The target is the DUF4258 domain-containing protein from Methylopumilus, which may be shown here as a single domain of a longer protein.

Target sequence: MEVLISHHAKVRMQQRAISEDMLESLLDFGQIRFNGQGTQILTFPKRVMKSLKKELNHKVFMKIERHLNLYAVMSSDGELITTGYRTKRLKGH

The starting binder is an antibody Fv, with H: marking the heavy chain, L: the light chain, and residues numbered sequentially along each: VH: EVQLQQSGTVLARPGTSVKMSCKASGYNFGIRDIHWVKQRPGQGLEWIGSILPQSGETNYKQKFKGKAKLTAVTSASTAYMEVNSLTNEDSAVYYCTRGRLSKGLYYWGQGTLVTVSA VL: DIQMTQTTSSLSASLGDRVTIGCRASQDIGKYLNWYQQKPDGAVRLLIYYASNLNSGVPSRFSGSGSGTHFSLTISNLEQEDIGTYFCHQRYNDVQTFGSGTKLEIK

Predicted structure:
Amino acid sequence: MEVLISHHAKVRMQQRAISEDMLESLLDFGQIRFNGQGTQILTFPKRVMKSLKKELNHKVFMKIERHLNLYAVMSSDGELITTGYRTKRLKGH
Amino acid sequence: EVQLQQSGTVLARPGTSVKMSCKASGYNFGIRDIHWVKQRPGQGLEWIGSILPQSGETNYKQKFKGKAKLTAVTSASTAYMEVNSLTNEDSAVYYCTRGRLSKGLYYWGQGTLVTVSA
Amino acid sequence: DIQMTQTTSSLSASLGDRVTIGCRASQDIGKYLNWYQQKPDGAVRLLIYYASNLNSGVPSRFSGSGSGTHFSLTISNLEQEDIGTYFCHQRYNDVQTFGSGTKLEIK
Repeated sequence: MEVLISHHAKVRMQQRAISEDMLESLLDFGQIRFNGQGTQILTFPKRVMKSLKKELNHKVFMKIERHLNLYAVMSSDGELITTGYRTKRLKGH
Repeated sequence: EVQLQQSGTVLARPGTSVKMSCKASGYNFGIRDIHWVKQRPGQGLEWIGSILPQSGETNYKQKFKGKAKLTAVTSASTAYMEVNSLTNEDSAVYYCTRGRLSKGLYYWGQGTLVTVSA
Repeated sequence: DIQMTQTTSSLSASLGDRVTIGCRASQDIGKYLNWYQQKPDGAVRLLIYYASNLNSGVPSRFSGSGSGTHFSLTISNLEQEDIGTYFCHQRYNDVQTFGSGTKLEIK
């Protein structure tokens, strides 16, 4: 089953102009943090960005770098609950 | 880049089982579904089922329930499919594939040829 | 399971022709319908997603239309490289299904 996108997440993507390509990059390359409530938070922390700079094609990396504050919240069942941009990076990233 | 590398050709006897692998690289393996597709010689594509590697949750087309078993080992970034009680009808190329958001099945492995003969 | 029907199993056409391949779903699937091309060597690629969206890198002579239960893929200005088998595929629910395929040959 492919990643499911909830209605709420679709609305947030449109309202915040989040492209599917950028969300796809976050899902594939982002760091996953689990919370104790059955959800997962994906982000691009500095350590991940350093690693991706070495591993990815330059054009792909530059596109991701424009969206460092992008986050996504996923259920344990693989549903995308919401996505957006945060004003501050999450602590521990 | 996303890559799916499948195990090699299998020659098998009727009544035995085969377990094939799909090794993934270039993405967060645990959170992306892996789908399996069958194609008999000269015939069309037939969806078998899918697995979410981190949870082990599976979905199967009804005809493959009990016939195919999907598993995954997240630490090895590898999905597996076992086909049991082999008959000539199981002779096929088996693909693993992974989707992209809104686009559906997008990345395809190279296929594993299984030939069942007495 | 949702049945996907492609009544035309093979189709022969000339270079430069416009061809249309149909696909029918056994229930309303909205626009959750993809088209795939399988080349003679076995390689599979996505052509059209969400019934009508052209995938990146696919020539604009390919187009898709339809919703609900009736869908079509149109290839305008047919080229030699378009030889292959075309499959519709529904992704409306957790159990996915393909059409039986339509083989396209150039006469």

Both the structures and the effects on binding described here were computed, not measured: each verdict reflects how a structure prediction model scored the modelled interface.

The first variant carried H:S50M/L52V, two replacements in CDR-H2, and was disfavored by the calculation. In the reference, the H:Ser50 side chain hydrogen-bonded to the backbone of target Met1, while H:Leu52 packed against target Asp77. H:Met50 exchanged that hydrogen bond for packing on Met1, and H:Val52 made only slight contact with the same residue. Losing a polar partner at position 50 may have hurt, but the two replacements were not separated. The reference stayed as it was.

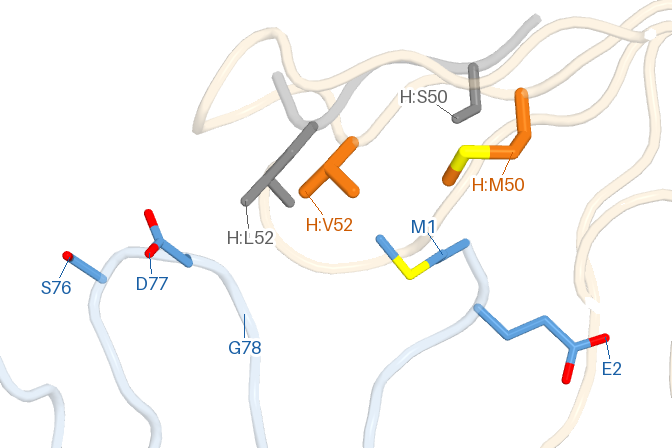
H:S50M and H:L52V beside target Met1, Glu2, Ser76, Asp77 and Gly78, with old side chains in gray, new ones in orange and target residues in blue. The close-ups each come from a single predicted structure, whose polar contacts are dashed; the description keeps to bonds found in a majority of the models.

Next came H:L101I/G104K, both in CDR-H3, and this variant was predicted to bind worse. H:Ile101 kept most of the packing of H:Leu101, including that on target Leu23 and Leu27, as well as the backbone hydrogen bond to target Glu24, but it lost contact with target Val3. H:Lys104 formed a new salt bridge with target Glu2, where H:Gly104 had offered almost nothing. The listed contacts do not explain the drop, though they do show that an added salt bridge is no guarantee of a better prediction. The reference was unchanged.

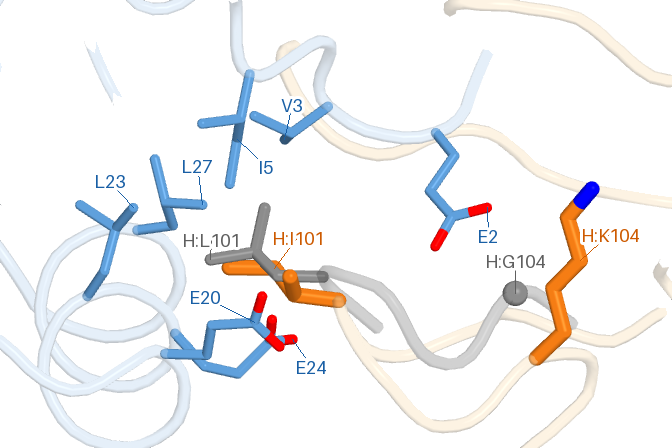
H:L101I and H:G104K with target Glu2, Val3, Ile5, Glu20, Leu23, Glu24 and Leu27.

A variant with H:G99A in CDR-H3 and L:Y32K in CDR-L1 came out ahead in the prediction and became the new reference. H:Gly99 had only grazed target Glu24, whereas H:Ala99 packed on target Glu2. Position L:32 had no steady target contact with either side chain. The small methyl group of alanine may have helped by filling space, but the pair was tested together, so the gain cannot be assigned to either replacement.

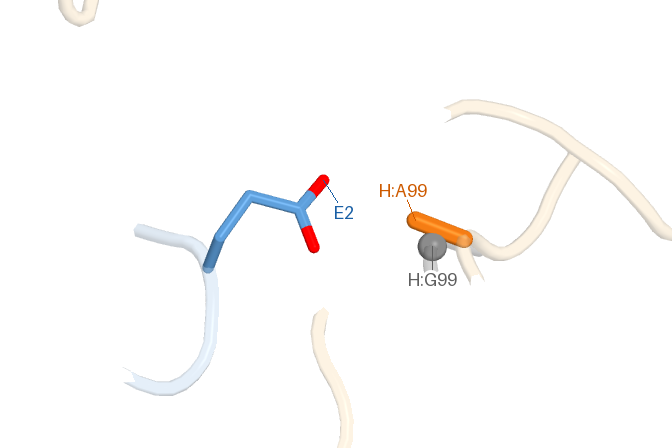
H:G99A beside target Glu2.

H:E57K, a single replacement in CDR-H2, was predicted to improve binding, and it was carried forward. Neither H:Glu57 in the reference nor H:Lys57 held a steady contact with the target. In the starting model, however, H:Glu57 had sat near target Asp77, a residue of the same charge. Swapping a negative side chain for a positive one probably suited this acidic neighborhood, even without a direct salt bridge.

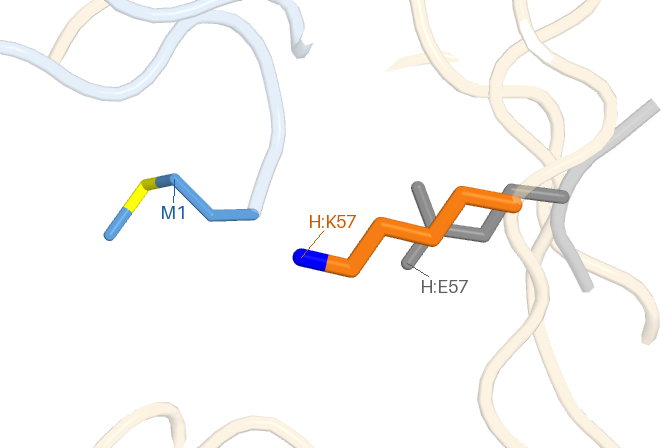
H:E57K with target Met1, the nearest target residue drawn.

L:V95P, in CDR-L3, left predicted binding about where it was, and the reference was kept. L:Val95 had no steady contact with the target, and neither did L:Pro95. A position this far from the partner would be expected to matter little unless a replacement disturbed the loop, and there was no sign of that here.

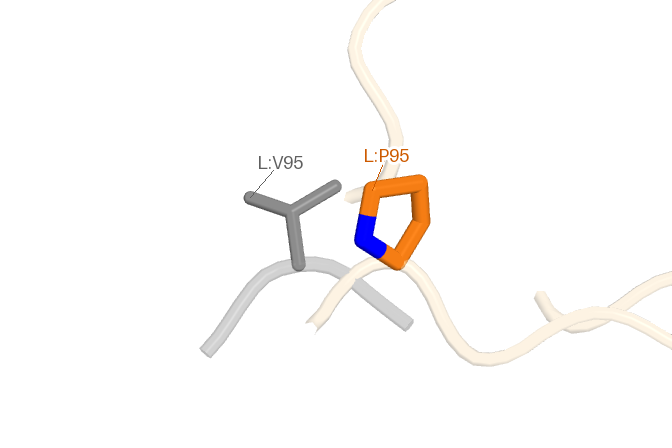
L:V95P, with no target residue close enough to be drawn.

The variant H:G26L/S55M, with one replacement in CDR-H1 and one in CDR-H2, was scored as roughly equal to the reference, which therefore stayed in place. H:Leu26 made only marginal contact with target Phe29 and Glu55, little more than H:Gly26 had made with Phe29. H:Met55 did gain packing on target Ser76, which H:Ser55 had only brushed. A greasy side chain against a small polar one may be worth little, which would fit the flat result.

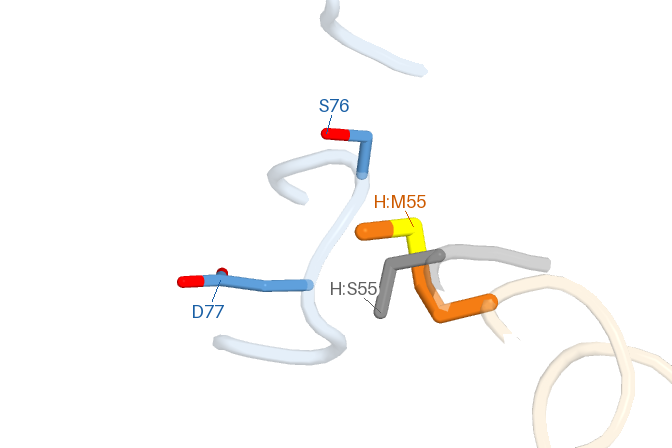
H:S55M with target Ser76 and Asp77.

H:A99G/L:D94P, which returned H:99 to glycine and placed a proline in CDR-L3, made no clear difference in the calculation, and the reference held. H:Gly99 lost the packing on target Glu2, while L:Pro94 packed on target Met1, where L:Asp94 had held no steady contact. H:Asp33 also gained packing on Glu2, and the backbone of H:Ser102 gained a hydrogen bond to target Glu20. Losses and gains may simply have offset each other, so the value of alanine at H:99 remained open.

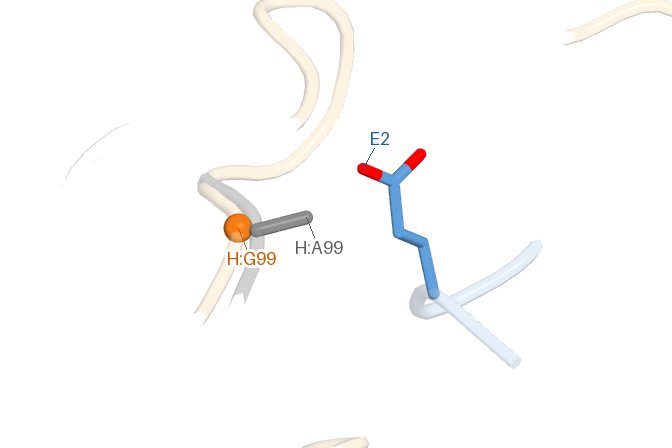
H:A99G beside target Glu2.

With H:G30A/D33Q, both in CDR-H1, the variant was favored by the calculation and became the reference. H:30 made no steady contact before or after. H:Asp33 had packed on target Met1; H:Gln33 packed on target Glu2 and hydrogen-bonded to its backbone, while its own backbone made a further hydrogen bond to Glu2. H:His35 also gained a hydrogen bond to Glu2, although L:Arg91 lost its salt bridge there. Replacing an acid with a neutral polar side chain beside the acidic Glu2 is a plausible reason for the gain, but H:G30A was not tested apart from it.

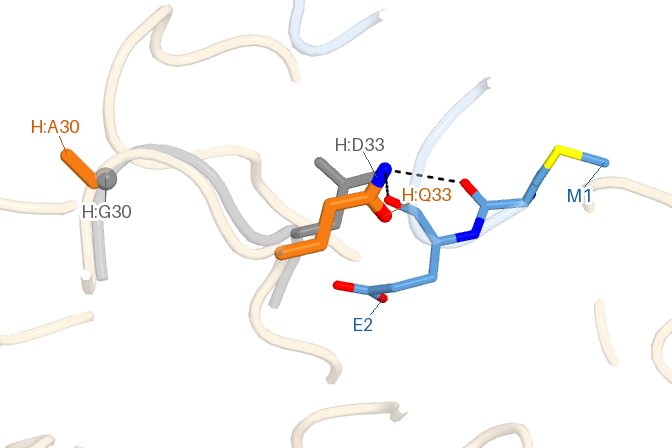
H:G30A and H:D33Q with target Met1 and Glu2.

The variant H:R100L/L:D94F, joining CDR-H3 and CDR-L3, was predicted to impair binding, so the reference was retained. H:Arg100 had formed salt bridges with target Asp21 and Glu24; H:Leu100 kept only packing on Glu24. L:Phe94 found new packing on target Leu4, where L:Asp94 had lightly touched Met1. Losing a positive charge that faced two acids likely cost more than the new packing returned, though the two replacements were made together.

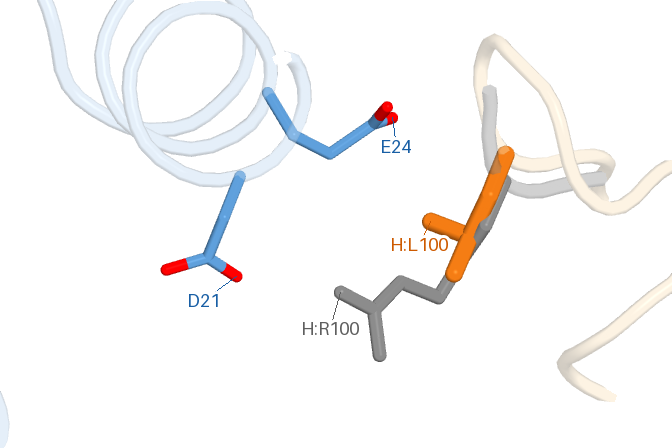
H:R100L with target Asp21 and Glu24.

L:R91Y, alone in CDR-L3, scored about level with the reference, which was left unchanged. L:Arg91 had bridged to target Glu2 in the starting model, but it no longer held any steady contact in the reference, and L:Tyr91 found none either. With no interaction left to lose, a neutral outcome is unsurprising.

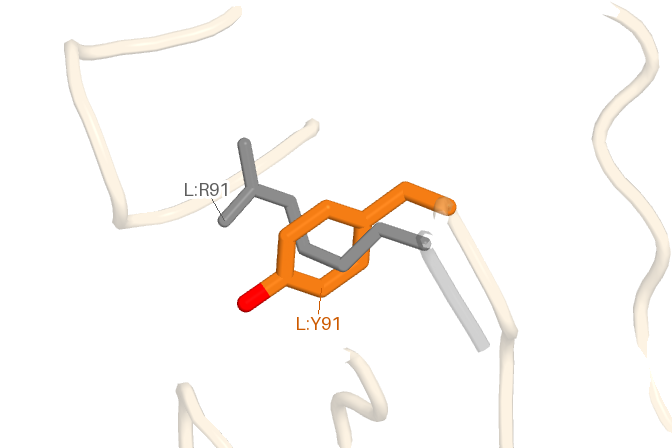
L:R91Y, with no target residue close enough to be drawn.

H:I31V/R98Y, with replacements in CDR-H1 and CDR-H3, came out behind in the prediction, and the reference stood. H:Ile31 had packed on target Leu27 and Ile32; the shorter H:Val31 reached only Ile32. H:Arg98 had bridged to target Glu24 and Asp28, while H:Tyr98 kept a hydrogen bond and packing on Asp28 alone. The binder also shifted its pose, and H:His35 lost its hydrogen bond to target Glu2. Less hydrophobic reach and one fewer positive charge could each have contributed.

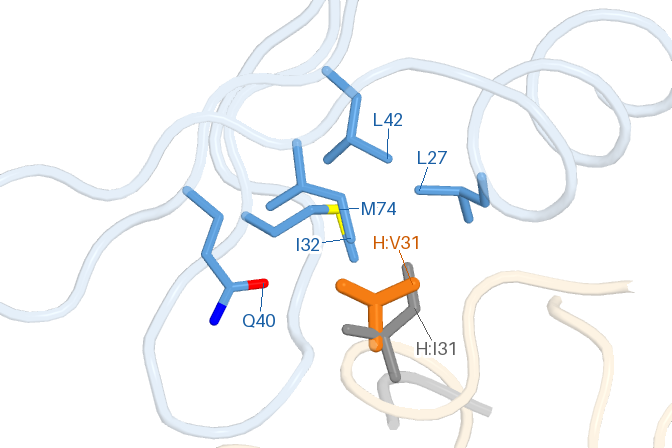
H:I31V with target Leu27, Ile32, Gln40, Leu42 and Met74.

The same two positions changed again in H:I31M/R98K, and this variant was expected to enhance affinity; it became the reference. H:Met31 packed on target Ile32, Leu42 and Met74, a wider hydrophobic patch than H:Ile31 had covered. H:Lys98 kept the salt bridge with target Asp28 but gave up the one with Glu24. H:Arg32 gained packing on target Leu27 as well. The longer, flexible methionine probably suited the greasy patch, though the contribution of lysine was not isolated.

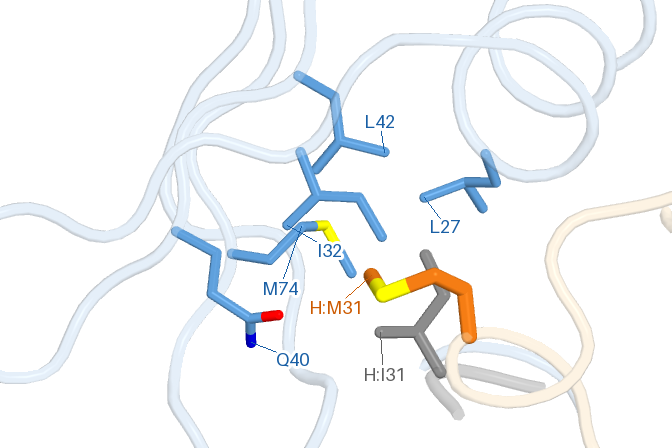
H:I31M with target Leu27, Ile32, Gln40, Leu42 and Met74.

H:R32P, a single replacement in CDR-H1, was predicted to bind far worse, and the reference remained. H:Arg32 had formed salt bridges with target Glu2, Glu24 and Asp28 and packed on Leu27. H:Pro32 only skimmed Leu27 and Asp28. Nearby, H:Asn28 lost its hydrogen bond to the backbone of Leu27, and H:Met31 no longer packed on Leu42. Removing a positive charge shared by three acids is the likeliest reason for so large a loss.

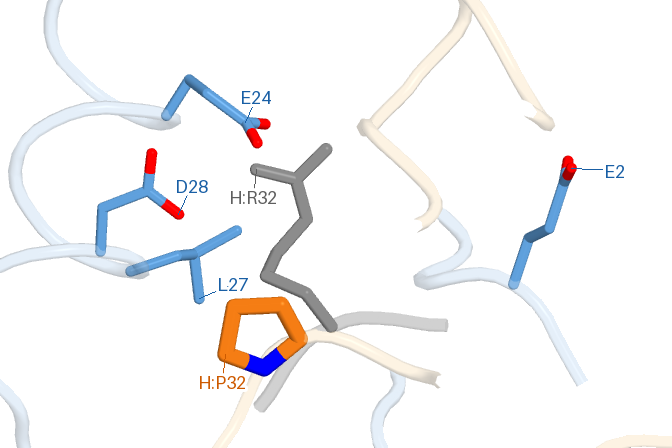
H:R32P with target Glu2, Glu24, Leu27 and Asp28.

A variant with H:G26T/Y27L, neighbors in CDR-H1, was strongly disfavored by the calculation and was not carried forward. H:Tyr27 had packed on target Asp28; H:Leu27 made only passing contact with Asp28, Phe29 and Gly30, and H:Thr26 added little. The pose shifted too, costing H:Arg32 its salt bridge with target Glu2 and H:Ala99 its packing there. Leucine lacks both the aromatic ring and the hydroxyl of tyrosine, which may be why it held this spot poorly.

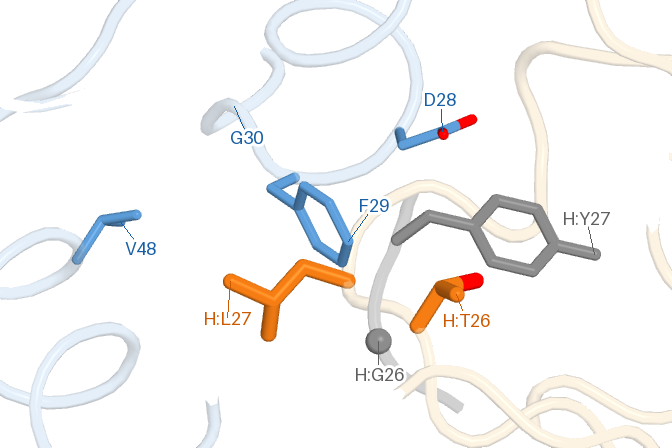
H:G26T and H:Y27L with target Asp28, Phe29, Gly30 and Val48, the old binder being laid onto the new pose.

H:G26I/Y27R altered the same pair and was also expected to reduce affinity by a large margin, leaving the reference in place. On paper the new side chains did well: H:Ile26 packed on target Asp28, and H:Arg27 packed on target Phe29, hydrogen-bonded to Ser51 and bridged to Glu55. Elsewhere, H:Arg32 lost its salt bridge with target Glu2, and H:Arg100 lost the one with Glu24. Those losses may have mattered, but the contacts alone do not account for the size of the drop.

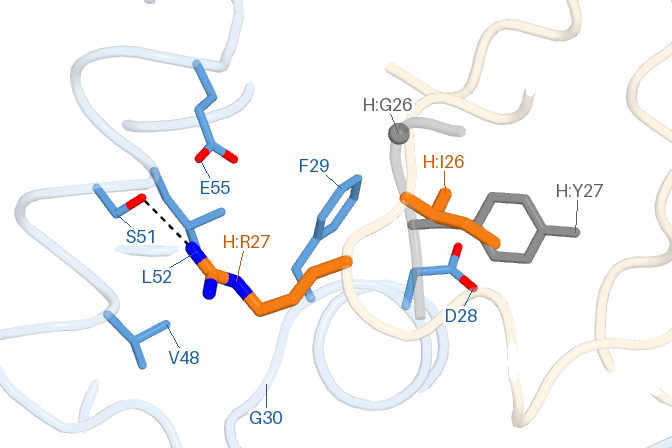
H:G26I and H:Y27R with target Asp28, Phe29, Gly30, Val48, Ser51, Leu52 and Glu55.

H:Q33D/K98R restored two side chains from the starting design and was predicted to bind worse, so the reference was kept. H:Asp33 still hydrogen-bonded to the backbone of target Met1 and Glu2, as H:Gln33 had, but its negative charge now lay close to that of Glu2. H:Arg98 bridged to target Glu24 and Asp28, one acid more than H:Lys98 had reached. Repulsion at Glu2 is a reasonable explanation, and H:His35 also lost its hydrogen bond there, but the pair was not split.

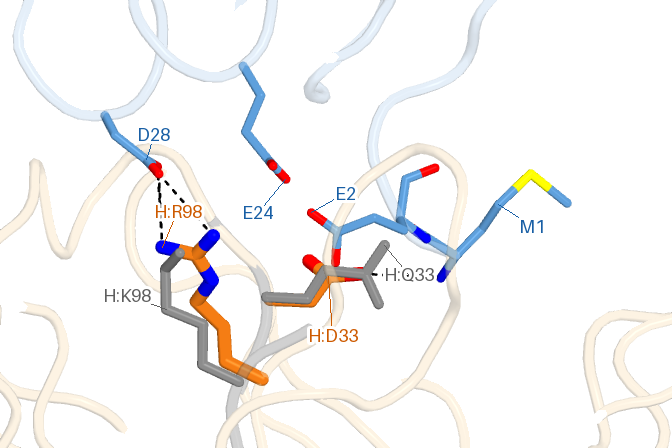
H:Q33D and H:K98R with target Met1, Glu2, Glu24 and Asp28.

H:Q54H/K98T, in CDR-H2 and CDR-H3, fell far behind in the prediction, and the reference did not change. H:His54 kept the hydrogen bond of H:Gln54 to target Gln40 and packed on it as well. H:Thr98, by contrast, had no steady contact, so the salt bridge of H:Lys98 with target Asp28 was gone. The pose shifted, and H:Arg32 lost its bridge to target Glu2. The missing positive charge at H:98 is the more likely culprit, though only the pair was tested.

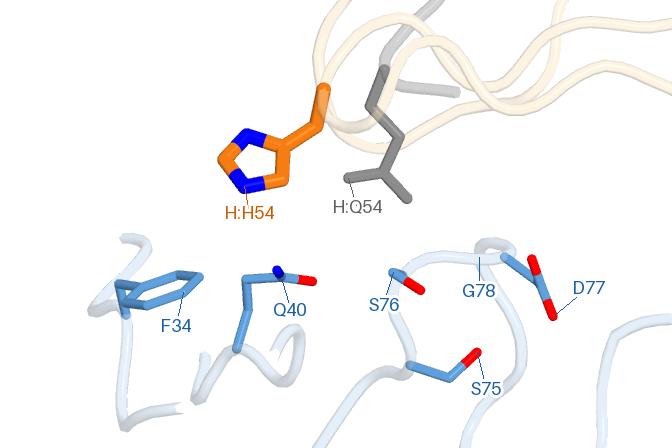
H:Q54H with target Phe34, Gln40, Ser75, Ser76, Asp77 and Gly78.

The best design overall was the variant that introduced H:I31M/R98K, which also carried H:G99A/L:Y32K, H:E57K and H:G30A/D33Q. It was predicted to bind far better than the starting design, with a confident modelled interface: VH: EVQLQQSGTVLARPGTSVKMSCKASGYNFAMRQIHWVKQRPGQGLEWIGSILPQSGKTNYKQKFKGKAKLTAVTSASTAYMEVNSLTNEDSAVYYCTKARLSKGLYYWGQGTLVTVSA VL: DIQMTQTTSSLSASLGDRVTIGCRASQDIGKKLNWYQQKPDGAVRLLIYYASNLNSGVPSRFSGSGSGTHFSLTISNLEQEDIGTYFCHQRYNDVQTFGSGTKLEIK

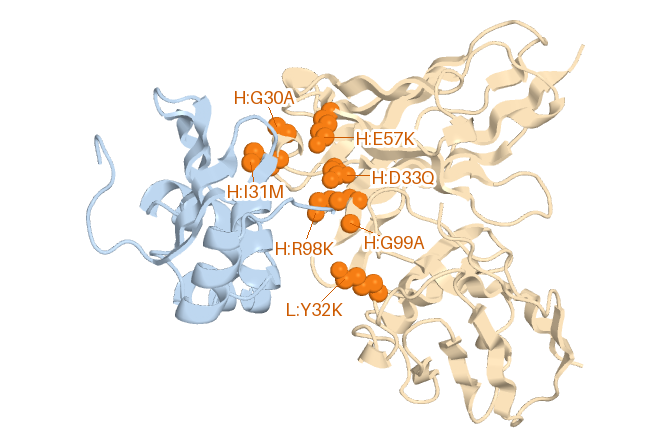
The whole final complex, with the target in pale blue, the binder in pale orange and the side chains that differ from the start as orange spheres.

The predictions favor a binder that meets this target mainly through CDR-H1 and CDR-H3 and brings positive charge to its acids. H:Arg32, facing target Glu2, Glu24 and Asp28, has the clearest support, because its loss was tested alone and was costly. A positive side chain also looks preferable at H:100, near Asp21 and Glu24, and at H:98, near Asp28. Lysine came out ahead of arginine at H:98 in both comparisons, but always with a second replacement present. H:E57K, tested alone, suggests that positive charge can help even without direct contact.

Between the charges, the target offers hydrophobic ground. At H:31, a long, flexible side chain such as methionine seems best suited to Ile32, Leu42 and Met74, while valine appears too short. Leucine is the safer choice at H:101, and tyrosine at H:27, where neither leucine nor arginine was an adequate substitute; each of these positions, though, was tested only alongside another change. At H:33, beside Glu2, a neutral polar side chain such as glutamine is favored over aspartate, with the same reservation.

The light chain appears more forgiving: replacements at L:91 and L:95, each made alone, changed little. The case for alanine at H:99 is unsettled, since returning to glycine in a paired variant cost nothing clear. What the predictions advise against is placing acids near the target's own acids, removing the positive side chains that face them, and counting a new contact as a gain when it may disturb the contacts already holding the interface together.